# An antibody Fv against a bacterial heavy metal transport/detoxification protein

A lysine projecting from a helix marked the center of this site on a bacterial heavy metal transport/detoxification protein. In the starting model, an antibody Fv surrounded it with aromatic rings, backbone oxygens and an acidic side chain. All structures and outcomes here came from a prediction model rather than from measurement, and real binding may differ.

Target sequence: MPSVTVKGMSCNHCKMSVTKAVAGVSGVKDVDVSLEKGEAAWTESAPVDVDAVKAAIRKAGFDVE

Starting Fv: VH: QVQLVQSGAEVKKPGASVKVSCKASGYTFTSSFAHWVRQAPGQGLEWMGYIFLKGRIIKYHQNFKDRVTMTRDTSISTAYMELSRLRSDDTAVYYCARDNPELEDDSGLFYWGQGTTVTVSS VL: DIVMSQSPSSLSASVGDRVTITCKSSQSIYFSVSQKNHLAWYQQKPGKSPKLLIYWASTRESGVPDRFSGSGSGTDFTLTISSLQPEDFATYYCQQTLEGGTFGQGTKLEIK

Backbone model:
């Protein structure tokens, strides 16, 4: 399952915000965000541009590694 | 134009379960949260929980967490809410509602179904 | 659990009046990452589904007349209707959208 490391997720609303951001990227099917791991993971219905995922998370206000 | 269409009215006995469906049309089943909100006769709006439609996030209000299950079927653009162990005070109109998938964050319930009346009587 | 409290519970007013409805949350609903107060206001008429008026405390939804305005931050919020019209007599609800989506108890606005 592809994933990215997301910094600054300290609360349930952070999880909601990052989930919505990742799910909006073309080809993303299902999103799983873990506060404990500091990760956003997803499944794909079509090829996903990981840089677009990172950009969406940054636009939502979070740093991405 | 987004429309949320809910399943028809239900009459149940105490102890039974009810499963209400909410089918979206206009917009596709996308990056949004499906919320369930009920309203007992003459009462205010009571938030029951939400499910994210393209992810693993589900949240239930603590008053319902032991009796409610929210699911979705993305292939038919439909969200479901099932409430078990019904009591007479579960008599209400049950609404599905959705946030705006084009906004960066959850902001409010932009789209509402027509409501499903569930009557629980012995 | 974020509890939302509205006041007043009911209000009588005349066409043309200015009214205010207040909503308080049990804790701050400002989210520093989004820089928004996660509060929404709804209008509901009998037998109808609620209709979103305002989100993020002060952003008016498309098609909502500009006589409706929202203000406030943190825990204290206000909906103002600057000049009541006959179609504005309804029940109004606030909702926090930060953690889940709990509602205030509602304010019924009636014709005097």
């Amino acid at each position: 399952m592809p994933s990215v490391t997301v910094k600054g997720m300290s609360c349930n609303h952070c999880k909601m915000s990052v989930t919505k951001a990742v799910a909006g990227v073309s080809g993303v099917k299902d999103v799983d965000v873990s506060l404990e791991k500091g990760e956003a993971a997803w499944t794909e219905s079509a090829p996903v541009d990981v840089d677009a995922v990172k950009a969406a998370i940054r636009k939502a206000g979070f740093d991405v590694e | 134009q987004v429309q949320l269409v809910q399943s028809g009215a239900e009459v149940k006995k105490p102890g039974a379960s009810v499963k209400v469906s909410c089918k979206a049309s206009g917009y596709t089943f996308t990056s949004s949260f499906a919320h369930w909100v009920r309203q007992a006769p003459g009462q205010g709006l009571e938030w029951m929980g939400y499910i994210f439609l393209k992810g693993r996030i589900i949240k239930y209000h603590q008053n319902f967490k032991d009796r409610v299950t929210m699911t979705r079927d993305t292939s038919i653009s439909t969200a479901y809410m099932e409430l078990s162990r019904l009591r007479s005070d579960d008599t209400a109109v049950y609404y599905c509602a959705r946030d705006n998938p084009e906004l960066e964050d959850d902001s409010g319930l932009f789209y509402w179904g027509q409501g499903t009346t569930v009557t629980v009587s012995s | 659990d974020i509890v939302m409290s509205q006041s007043p519970s009911s209000l009588s007013a005349s066409v043309g009046d200015r009214v205010t409805i207040t909503c308080k949350s049990s804790q701050s609903i400002y989210f520093s990452v989004s820089q928004k107060n996660h509060l929404a206001w709804y209008q509901q008429k009998p037998g109808k589904s609620p209709k979103l008026l305002i989100y993020w405390a002060s952003t008016r939804e498309s098609g909502v007349p500009d006589r409706f305005s929202g203000s406030g931050s943190g825990t204290d919020f206000t909906l103002t209707i600057s000049s009541l019209q006959p179609e504005d007599f309804a029940t109004y609800y606030c909702q926090q959208t930060l953690e889940g989506g709990t509602f205030g108890q509602g304010t019924k606005l009636e014709i005097k």

Antibody residues are labeled heavy or light and numbered sequentially along each chain, and all other residues are the target's.

At the start, target K20 formed a salt bridge with heavy D99, hydrogen-bonded to the CDR-H3 backbone and lay against heavy F33 and heavy F52. CDR-H2 paired with the target strand at V31, while the light chain covered the region around target H13. Each mutant was built from and compared with the baseline, the best design up to that point.

## The heavy-chain loops along the helix

Heavy D105->Y ranked lower than the starting design and was dropped. The aspartate had hydrogen-bonded to target H13 through its side chain and to K20 through its backbone. The mutant could not be placed reliably, so a poor fit of the bulky ring in this polar spot was only a possible explanation.

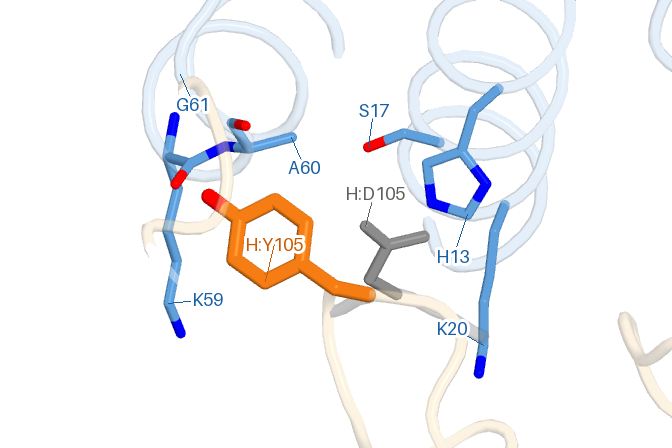
Heavy D105->Y is overlaid on the earlier pose, with the old side chain gray, the new one orange, and target residues including H13, S17 and K20 blue. Each close-up shows one of several predicted models, with close polar atoms joined by dashes; the description keeps to bonds found in a majority of the models.

Predicted binding was improved by heavy I57->D + heavy N100->D, and both entered the baseline. The isoleucine had rested against target K15, M16 and T19, which the aspartate only grazed. Heavy position 100 kept its backbone hydrogen bond to K20, and heavy Y50 gained a hydrogen bond to target N12. Added negative charge plausibly suited the nearby lysines, though neither mutation could be credited alone.

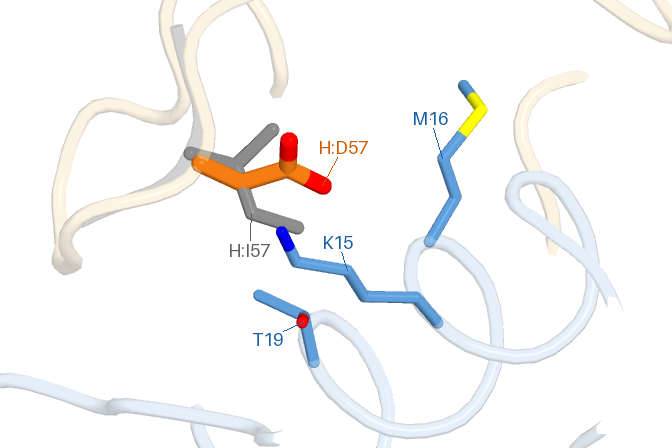
Heavy I57->D is shown beside target K15, M16 and T19.

Heavy F52->M + heavy P101->E was computed to be strongly unfavorable. The phenylalanine had lain across target T19, K20 and A23, whereas the proline had hardly reached K20. Losing the ring seemed the likelier cause, but the mutant gave no dependable structure to check.

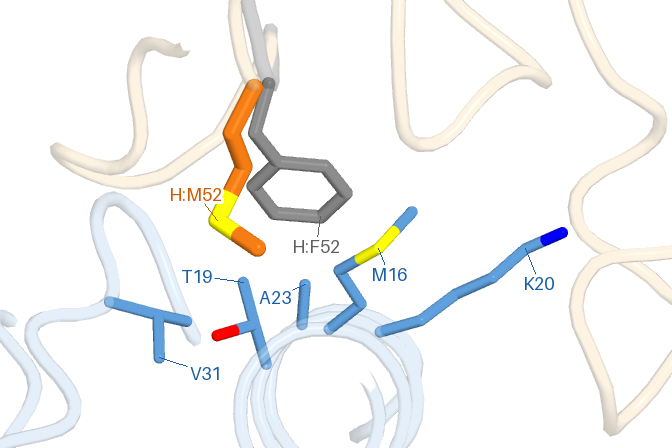
Heavy F52->M is overlaid on the earlier pose near target T19, K20 and A23.

The mutant heavy F52->Y + heavy L103->R underperformed in silico. Tyrosine retained the contacts with target T19, K20 and A23, and arginine retained the backbone hydrogen bond to K20, so the contacts did not explain the decline.

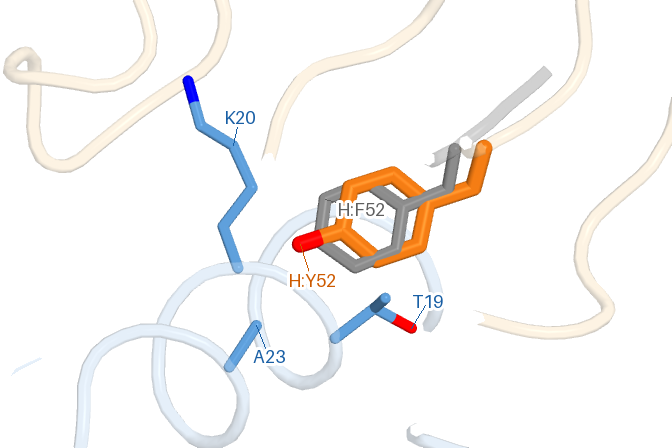
Heavy F52->Y is shown with target T19, K20 and A23.

Heavy F52->N + heavy E104->I ranked far lower. It removed both the ring lying on the helix and a glutamate that formed a salt bridge with target K59. No trustworthy binding mode emerged, and this mutant alone could not separate the two effects.

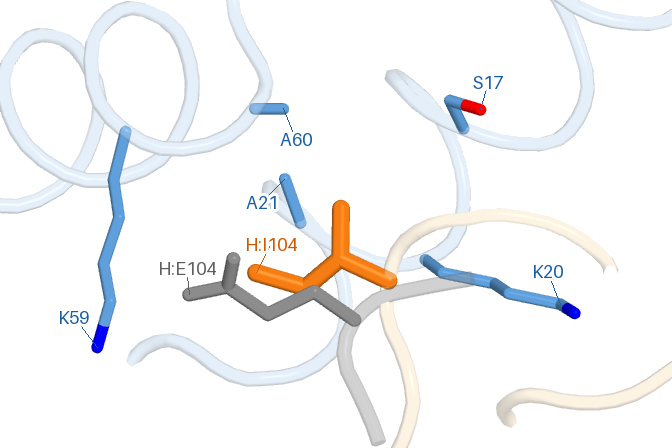
Heavy E104->I is shown among target S17, K20, A21 and K59.

With heavy D57->W + light L98->F, predicted binding was reduced. Tryptophan leaned on target K15 and M16, and phenylalanine preserved the leucine's contacts with H13. Heavy S31 and heavy D106 gained polar contacts with K20, but heavy Y50 lost its bond to N12, heavy R56 its packing against D32, and light F31 its contact with C11. The larger side chains apparently shifted the interface at a net cost, and the baseline was kept.

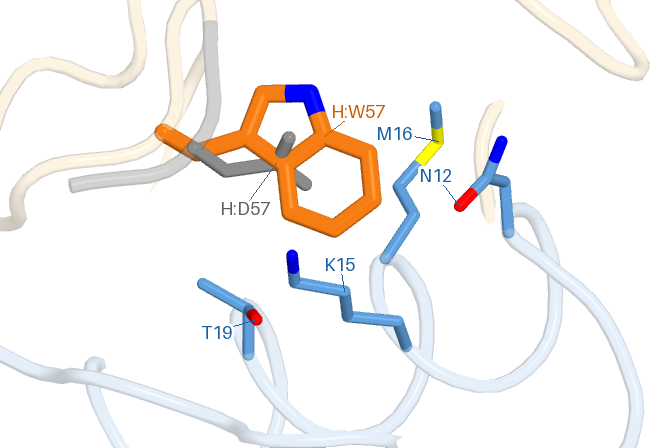
Heavy D57->W is shown with target N12, K15, M16 and T19.

## CDR-H3 and its neighboring loops

Heavy E104->I on its own outperformed the baseline in silico and was carried forward. The salt bridge to target K59 gave way to packing against S17, K20 and A21. Hydrogen bonding to target H13 also passed from heavy D105 and light L98 to heavy D106. A branched nonpolar side chain covering the helix was probably worth more than the ion pair. This result also implicated heavy F52->N in the earlier double mutant's decline.

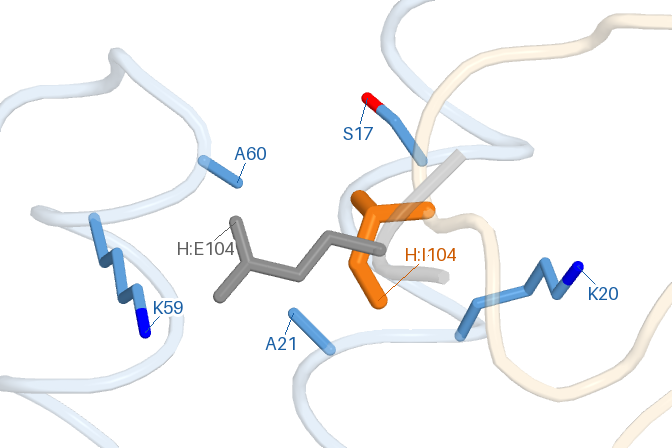
Heavy E104->I is shown with target S17, K20, A21, K59 and A60.

Heavy D106->S was computed to be favorable and joined the baseline. The aspartate had hydrogen-bonded to target H13 and touched both H13 and M16, while serine made only glancing contact with them. Lost contacts did not account for a gain, but serine may have avoided the cost of stripping water from a carboxylate beside methionine.

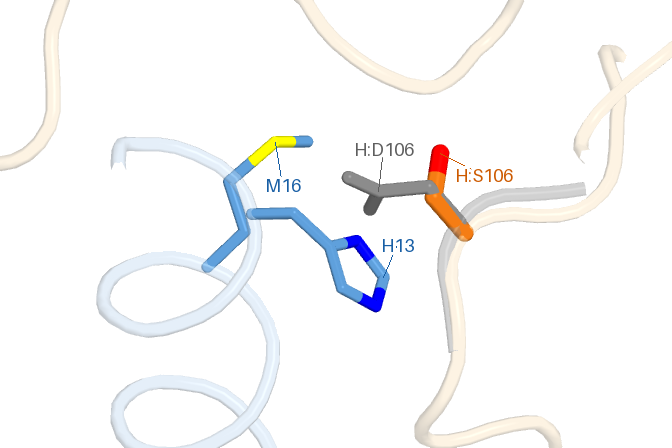
Heavy D106->S is shown beside target H13 and M16.

Light S32->Y left predicted binding essentially unchanged and was not retained. Neither side chain made lasting contact with the target.

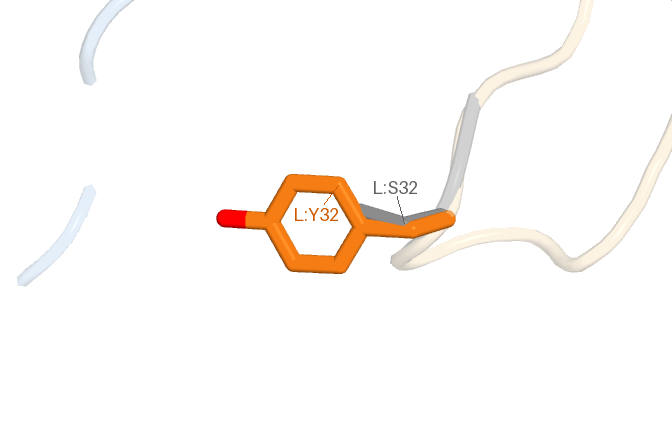
Light S32->Y is shown with no target residue near enough to draw.

Heavy D100->P + heavy P101->E ranked higher and became the baseline. The backbone at heavy position 100 still hydrogen-bonded to target K20, and heavy position 101 still only brushed that lysine. The contacts thus offered no explanation. Moving the proline may have helped hold the loop in its bound shape.

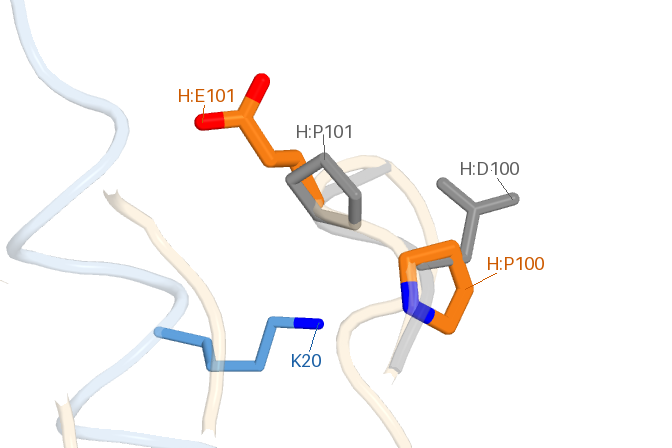
Heavy D100->P + heavy P101->E is shown with target K20.

The single mutant heavy F52->Y was expected to be a much weaker binder. The ring still met target T19, K20 and A23, and new contacts appeared around N12 and H13, but heavy G55 lost its backbone hydrogen bond to target D30. Since tyrosine adds only a hydroxyl, this site probably could not accommodate that group without disturbing CDR-H2.

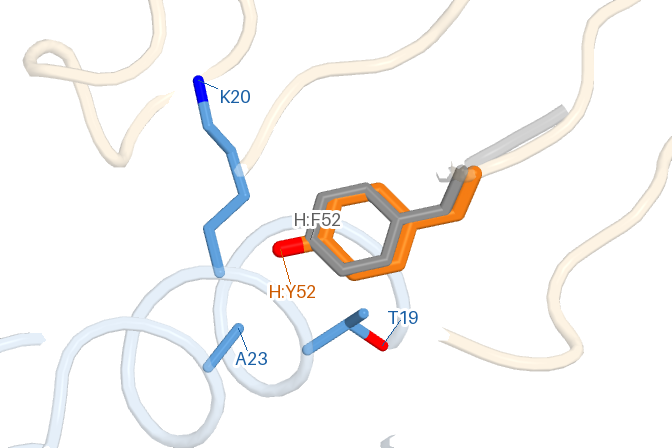
Heavy F52->Y is shown against target T19, K20 and A23.

Heavy S107->G ranked about level with the baseline, which stayed as it was. Neither residue engaged the target steadily. Heavy D105 and the backbone of light T97 gained hydrogen bonds to target H13 without evident benefit.

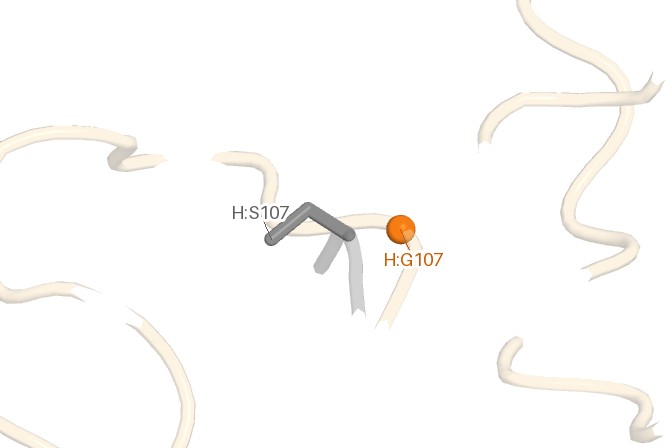
Heavy S107->G is shown with no target residue in drawing range.

## The strand edge and the histidine patch

Predicted binding was sharply reduced by heavy G55->M. Glycine had made a backbone hydrogen bond to target D30, and the mutant's placement was uncertain. Glycine allows tight approaches and backbone angles that other residues resist, and this turn may have needed either.

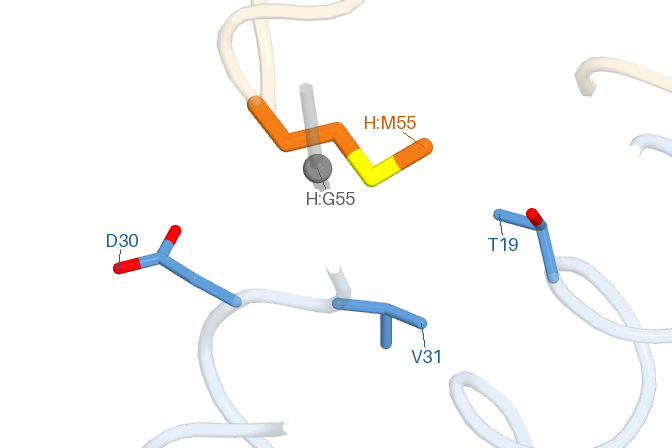
Heavy G55->M is shown near target T19, D30 and V31.

Light L98->D underperformed in silico. Leucine had simply rested against target H13, whereas aspartate kept that contact and added side-chain and backbone hydrogen bonds. Elsewhere, heavy I104 gained a backbone bond to S17, and target F62 exchanged light V33 for light F31 as its partner. The added bonds may not have repaid the cost of partly burying a charge.

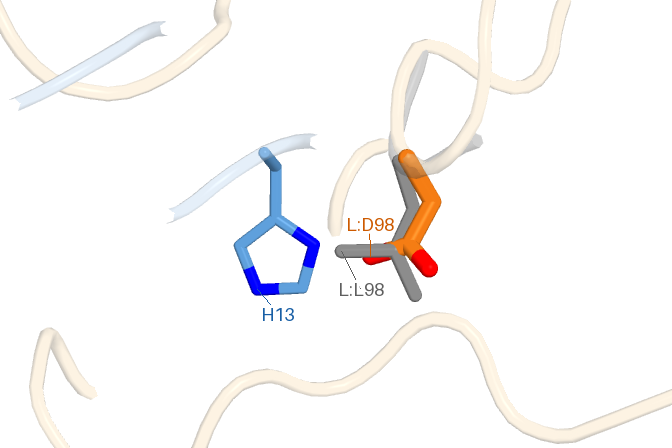
Light L98->D is shown beside target H13.

Heavy G55->D was computed to be highly unfavorable. It replaced the glycine bonded to target D30 and yielded no reliable complex. Repulsion from target D30 and D32 was possible, but neutral methionine had also fared badly, making loss of glycine the simpler explanation.

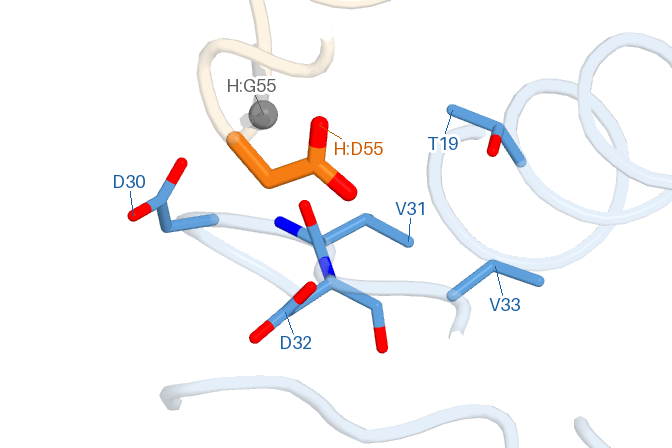
Heavy G55->D is overlaid on the earlier pose near target D30, V31 and D32.

Heavy S106->R + light F31->H ranked far below the baseline and was set aside. The serine had scarcely met target H13 and M16, while the phenylalanine had covered C11, H13 and C14. The model could not settle on an arrangement for this mutant. Crowding by arginine, loss of the nonpolar cover, or both could have been responsible.

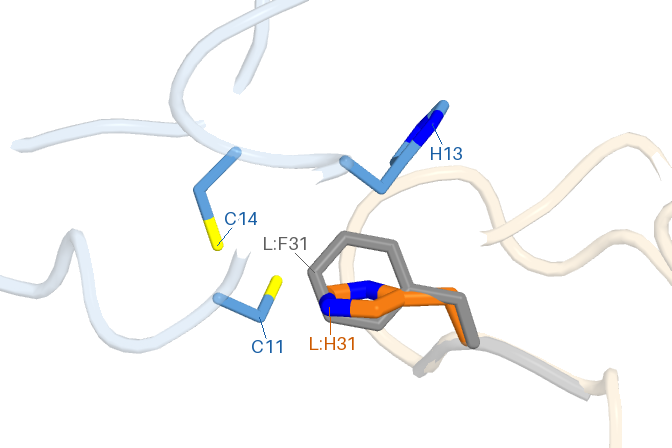
Light F31->H is overlaid on the earlier pose beside target C11, H13 and C14.

## The whole interface

The best design carried heavy I57->D + heavy N100->P + heavy P101->E + heavy E104->I + heavy D106->S. It ranked far higher than the start, and its interface was predicted with confidence.

Final Fv: VH: QVQLVQSGAEVKKPGASVKVSCKASGYTFTSSFAHWVRQAPGQGLEWMGYIFLKGRDIKYHQNFKDRVTMTRDTSISTAYMELSRLRSDDTAVYYCARDPEELIDSSGLFYWGQGTTVTVSS VL: DIVMSQSPSSLSASVGDRVTITCKSSQSIYFSVSQKNHLAWYQQKPGKSPKLLIYWASTRESGVPDRFSGSGSGTDFTLTISSLQPEDFATYYCQQTLEGGTFGQGTKLEIK

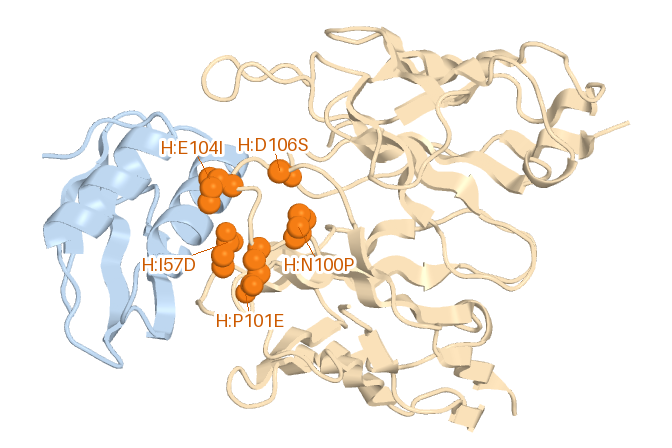
The final complex is shown with the target pale blue, the Fv pale orange and side chains that differ from the start as orange spheres.

Along the helix, the predictions favored enclosing target K20 with an acid at heavy D99, backbone oxygens from CDR-H3, and nonpolar side chains at heavy F33, heavy F52 and heavy I104. Heavy D57 ended in a salt bridge with target K15. At the strand, the preferred design paired the CDR-H2 backbone with V31, kept heavy G55, and met target D30 and D32 with heavy R56, assisted at D30 by heavy R72. Around target H13, it used nonpolar light F31 and light L98, with small, neutral heavy S106 nearby.

The predictions argued most strongly against replacing heavy G55 or heavy F52, even with tyrosine in the latter case. They also disfavored tyrosine at heavy position 105 and aspartate at light position 98. Extra hydrogen bonds to target H13 were no reliable guide to better predicted binding.